Client: Which surface of the target, ribosome-binding factor A from Hyphomicrobiales, does this minibinder cover?

Consultant: It lies across a patch of loops and the helices on either side. The structures and outcomes we discuss all come from structure prediction, with no binding measured.

Client: The target sequence is MSRQHHNGGEPSQRMLRVAELVRQVMSELLARGDINDPILTSHVISVPQVRMSPDLKLATIYVMPLGGKDVKEVVQALESHKKYLRGEISQKINMKFAPEIRFRADEAFQQGARIDEILNSDKVKRDTAQPDDEADPSA

The starting binder is SDDDDEKKRIKYYKRILYRLQKNIQYLSPEEAKEILELLNDDDDDEDRKYYYAFTEIFPDPARALTYFVMYLMKKGNEKKLKKLEKILDRLEQ

The two are predicted to dock like this:
């Protein structure tokens, strides 16, 4: 029996550095629009987080489309281009072997109804605008 | 037409989001929170409620900032997005 002891451990500094490199490359690729895919070109997609597996062989790339629209379609479009995206990532990070990549919706979006619930519980108690709450910066 | 205007807005939002995501790697948590506060130094009650909600959900101010900016984009708040652009201009010098 082998015992693996990283369930409660923090990510290593190397994992965090590689994750940030992958996040930056993905953000750049999505901003450039070089991927000829109508779903990827028509959506604004953030990459809030990347998590590396401890052995650095898998990158999980979390994405959030603007407004939470078409999340499934966006993830599917990214998956359909994963070989190209992996190649671009590999070229820009200085590693002997590119990690495998997978795409997931960002976890906070999966809790979107919870965010709306928080906002709605506070919105109803103030029906009129507050006239004295001004903090205009004199810059 | 409407389709060209939408494509133009998408390009603009992609540019701002990319600039934010690039600069975030260089921000301390305190700097990210300062930017959030600068974007919320007015009296907009709805924006302030989203600011509090995102900072409650995301202990990391950089993630809260990213989500708040995406809220501003969804709302179409051009004034605050222009303010963010000026902040990004300063960071990139």

What does Y18K do?

Consultant: That mutant ranks far worse. In the binder's first helix, Y18 rests against the target's S27, E28 and A31. With lysine the complex cannot be placed reliably, so any explanation is tentative, but a flexible, charged side chain may cover that patch poorly.

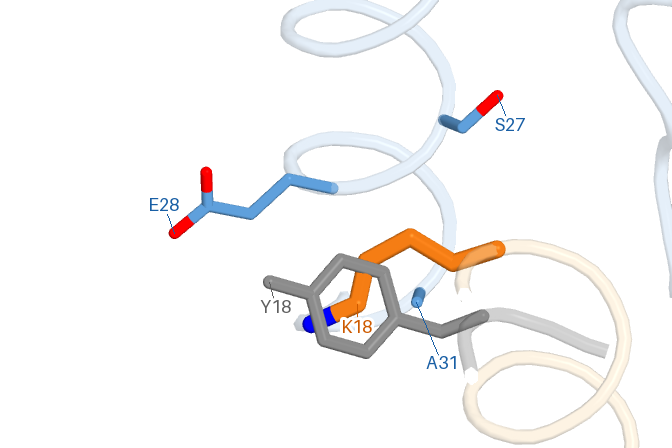
Y18K beside target S27, E28 and A31, with the old side chain gray, the new one orange and target residues blue. The close-ups each come from a single predicted structure, whose polar contacts are dashed; the discussion ignores those that don't recur across predictions.

Client: And R48H, in the third helix?

Consultant: The ranking is essentially unchanged. Neither arginine nor histidine keeps a lasting contact with the target, which probably explains the indifference. The starting design remains our template.

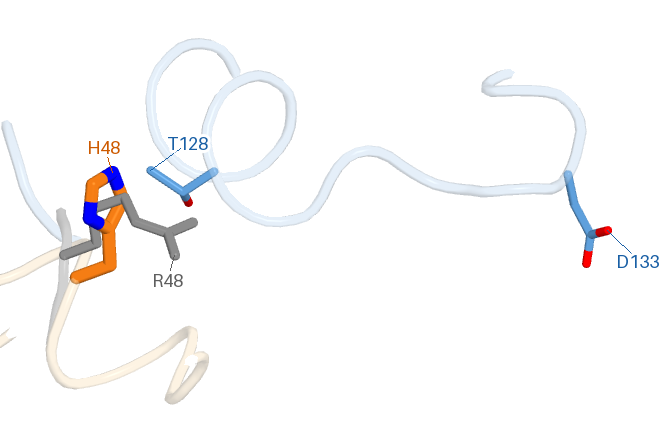
R48H, shown with target T128 and D133.

Client: What about Q25G?

Consultant: It ranks better and becomes the template. Q25, in the first helix, lies against the target's Q24 and hydrogen-bonds to it, whereas glycine only grazes target E20, R23 and Q24. Binder Q21 also loses its hydrogen bond to target S27. These losses do not explain the gain.

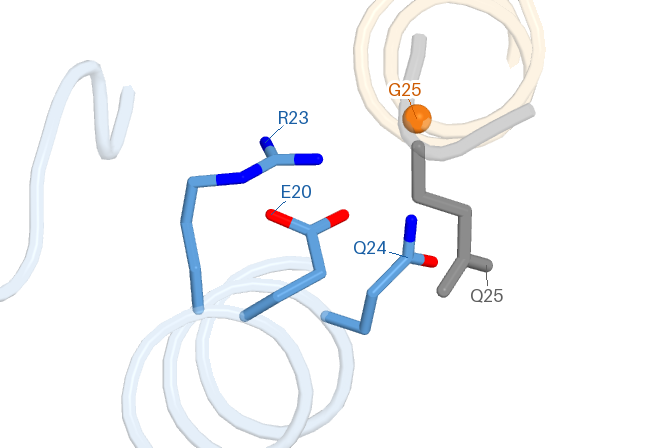
Q25G near target E20, R23 and Q24.

Client: Suppose we combine G25D and Y52T.

Consultant: Binding is predicted to weaken sharply, so G25 and Y52 stay. Aspartate forms a salt bridge with target R23 and a hydrogen bond with Q24, but presses against the like-charged E20. In the third helix, threonine drops the contact Y52 makes with target T128. Either mutation could be responsible.

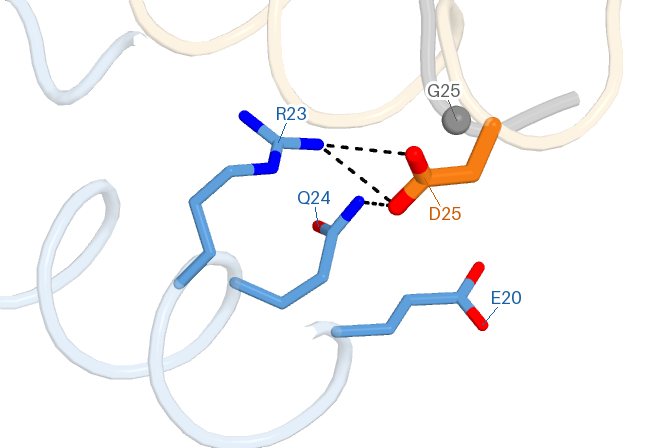
G25D among target E20, R23 and Q24.

Client: How does R63A fare?

Consultant: Worse than the template. R63, in the fourth helix, forms a salt bridge with target D106, while alanine makes no stable contact. The third helix also rearranges, gaining contacts with target G112 and D116 and losing others with I115 and I118. The cost may therefore extend beyond the charge pair.

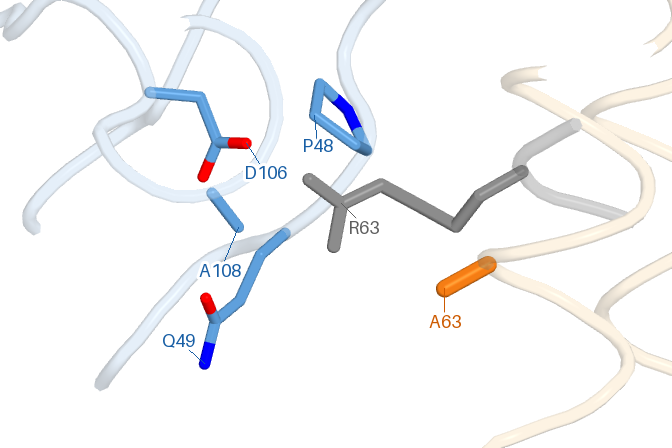
R63A with target P48, Q49, D106 and A108.

Client: And L17A?

Consultant: This mutant ranks far worse. Leucine reaches from the first helix onto target V44 and S46, and alanine merely brushes V44. It probably leaves a gap over that loop, and new contacts between binder R63 and target Q49 do not compensate.

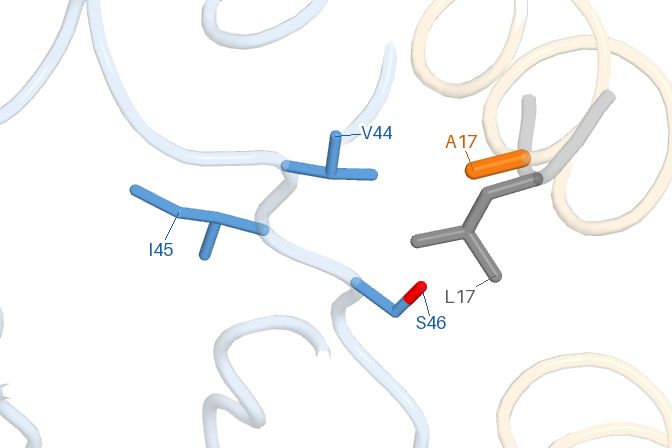
L17A facing target V44, I45 and S46.

Client: What happens with F58T?

Consultant: It is predicted to strengthen binding, and joins Q25G in the template. F58, in a binder loop, touches target A108, while threonine has no consistent partner. Binder I57 moves from target I118 to A108, E56 takes over I118, and Q21 regains its bond to S27. Removing the ring may let neighboring residues settle better. The gain comes even though R63 loses its salt bridge.

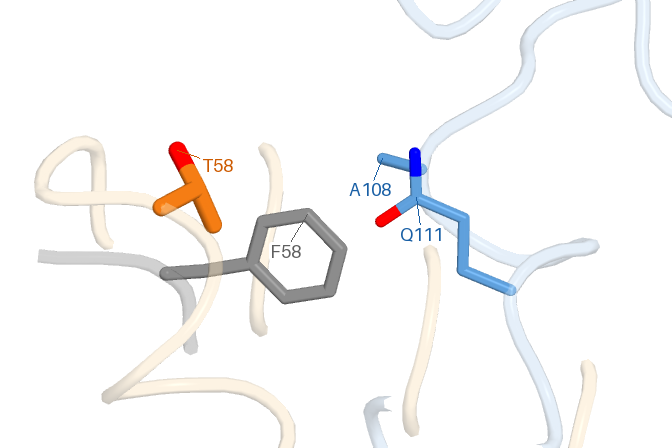
F58T near target A108 and Q111.

Client: How about Y13W with Q21M?

Consultant: The pair ranks worse and is dropped. Both sit in the first helix. Tryptophan keeps the tyrosine's contact with target L66 but loses V44. Methionine retains a backbone bond to target R23, yet lacks the amide with which glutamine bonds to S27 and the V47 backbone. Both losses are plausible causes.

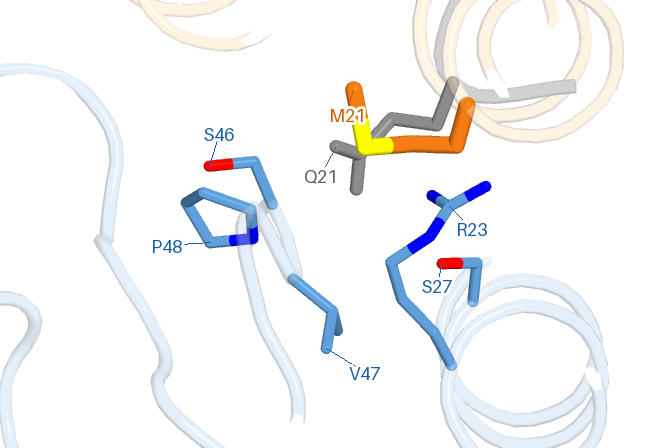
Q21M with target R23, S27, S46, V47 and P48.

Client: And K14H together with F54Y?

Consultant: Predicted binding is much weaker, and the template stands. K14, in the first helix, hydrogen-bonds to the backbone of target L40 and T41. Histidine bonds instead to the backbone of L30, H43 and I45. In the third helix, Y54 sits more fully on target I115 than phenylalanine does. This mutant cannot separate the two effects.

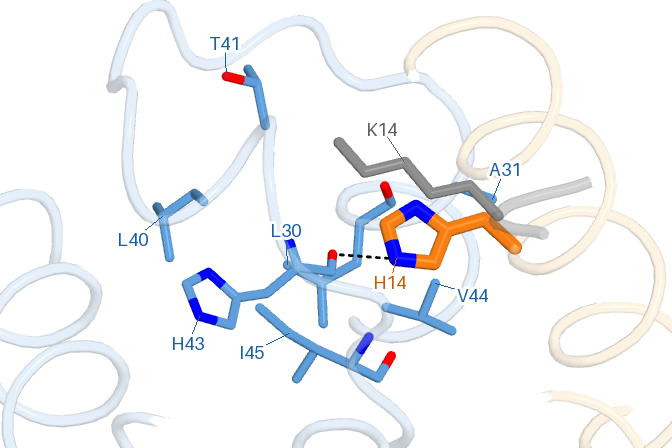
K14H among target L30, A31, L40, T41, H43, V44 and I45.

Client: What do I10T and I24V do together?

Consultant: They leave the ranking about level, and neither is kept. Threonine trades isoleucine's contact with target S42 for glancing ones with T41 and V44. Binder residue 24 only skims target R23 in either form. Both first-helix positions seem peripheral.

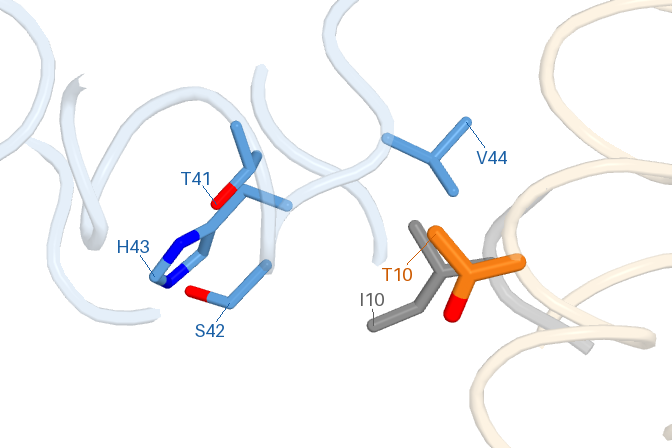
I10T beside target T41, S42, H43 and V44.

Client: What about M70W?

Consultant: It ranks far below the template. M70, in the fourth helix, fits against target S46, M64 and L66. Tryptophan adds contact with F109 and a hydrogen bond to the P65 backbone, but gives up S46, and binder K74 leaves target G67. The rigid ring may be too bulky to seat as methionine does.

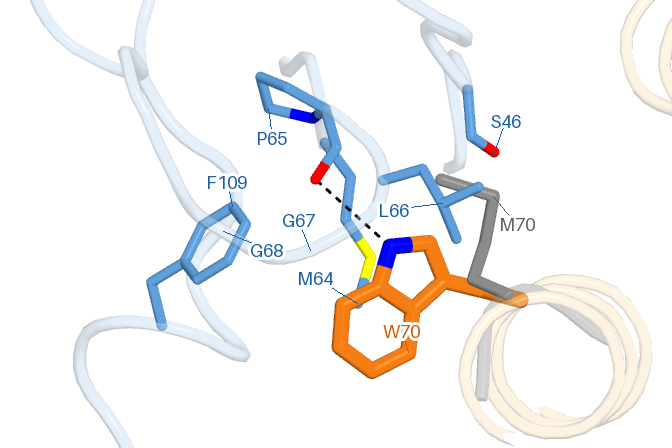
M70W with target S46, M64, P65, L66, G67 and F109.

Client: And K14L?

Consultant: A large weakening of binding is predicted. Leucine nestles against target L30, A31, V44 and I45, but cannot make lysine's hydrogen bonds to the L40 and T41 backbone. Since histidine also abandons those partners, reaching that stretch of backbone probably matters.

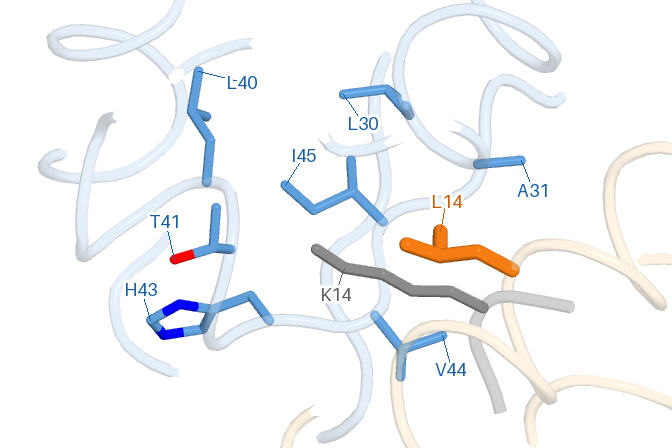
K14L among target L30, A31, L40, T41, H43, V44 and I45.

Client: How does I57D compare?

Consultant: It ranks worse. Isoleucine, in the third helix, touches target A108, whereas aspartate finds no lasting partner, and binder E56 loses target I118. A short, charged side chain likely suits this rather nonpolar face poorly.

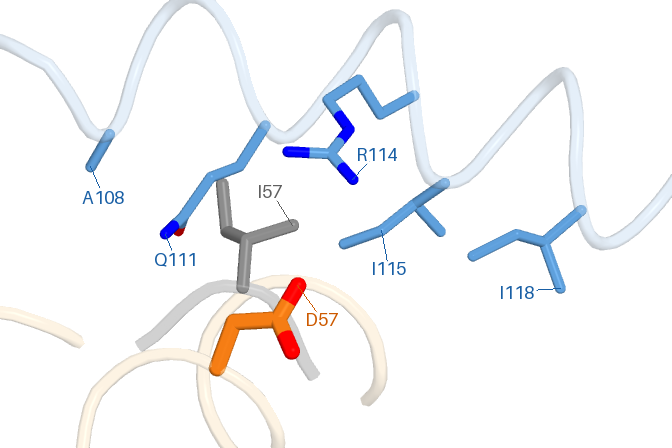
I57D with target A108, Q111, R114, I115 and I118.

Client: Suppose F54Y is paired with T66I.

Consultant: That mutant ranks better, and both mutations enter the template. In the fourth helix, T66 hardly reaches target S46, while isoleucine rests on P48, a natural nonpolar partner. Binder residue 54 only grazes target I115 with either ring, and I57 loses A108. The proline contact is a plausible source of the gain, but neither mutation appears alone.

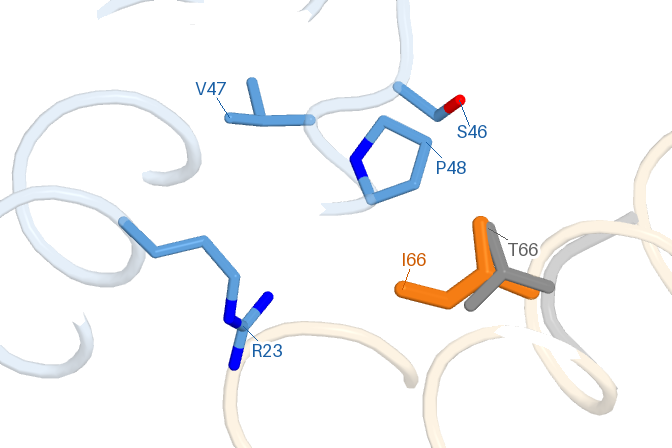
T66I near target R23, S46, V47 and P48.

Client: And K14R with Y67K?

Consultant: Together they are predicted to weaken binding greatly, so neither stays. Arginine keeps the bond to the target's T41 backbone and adds L40 and H43, but leaves V44. In the fourth helix, Y67 spans target P48, D106 and A108 and hydrogen-bonds to D106, while lysine retains only A108. Losing the ring could be costly, though arginine may share the blame.

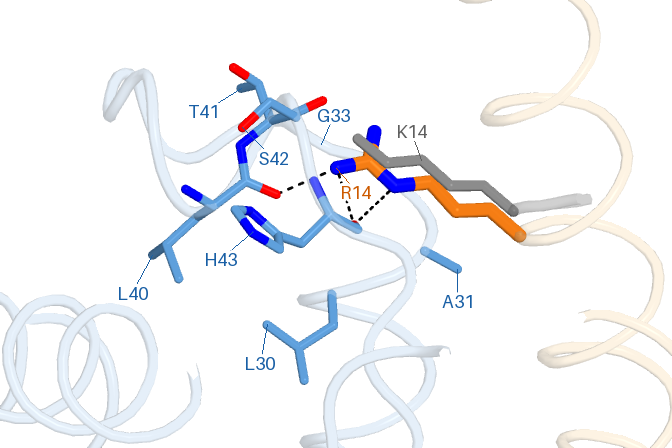
K14R with target L30, A31, G33, L40, T41, S42 and H43.

Client: What does Y18I do?

Consultant: It ranks about the same, so tyrosine stays. Isoleucine keeps target A31 while releasing S27 and E28. Set beside Y18K, this suggests that nonpolar cover of A31 matters more than the ring itself.

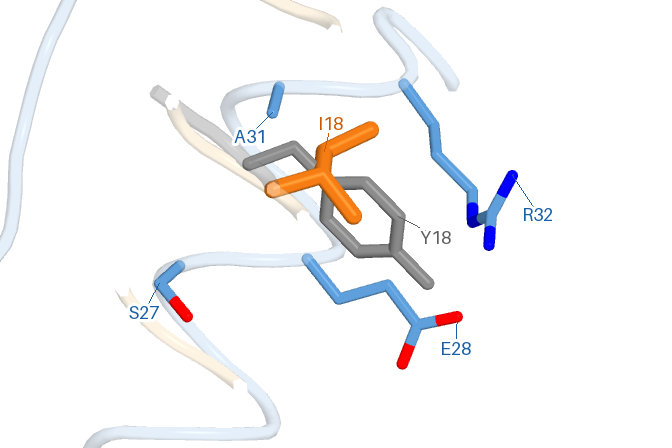
Y18I beside target S27, E28, A31 and R32.

Client: Which design comes out on top?

Consultant: The template carrying Q25G, F54Y, F58T and T66I. It ranks far better than the start, and its interface is predicted with confidence.

Its sequence is SDDDDEKKRIKYYKRILYRLQKNIGYLSPEEAKEILELLNDDDDDEDRKYYYAYTEITPDPARALIYFVMYLMKKGNEKKLKKLEKILDRLEQ

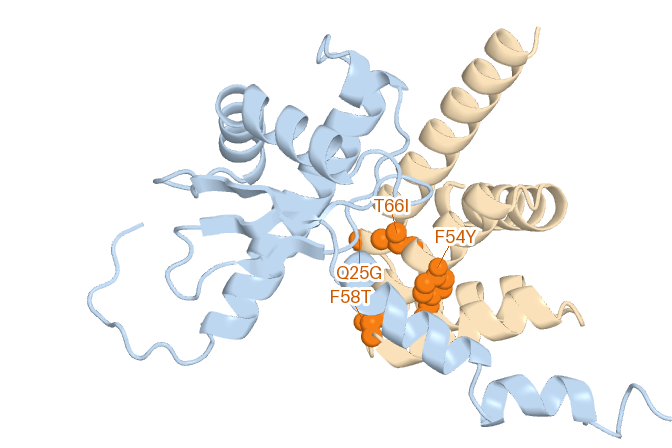
The final complex, with the target pale blue, the binder pale orange and side chains that differ from the start as orange spheres.

Client: So what does this target want from a binder?

Consultant: The predictions favor close-fitting nonpolar side chains: binder L17 and M70 over the target loop around S46, tyrosine or isoleucine at 18 against target A31, and I57 toward the helix bearing target I115. They also favor binder K14 reaching the target's T41 backbone, arginine over alanine at 63, and the smaller G25 and T58.

Paired mutations give weaker support for binder I66 and Y67 over target P48, and for Q21 bonding to the target's V47 backbone. The predictions argue against lysine at binder position 18, aspartate at 57, leucine at 14, alanine at 17 and tryptophan at 70, even where a replacement adds contacts.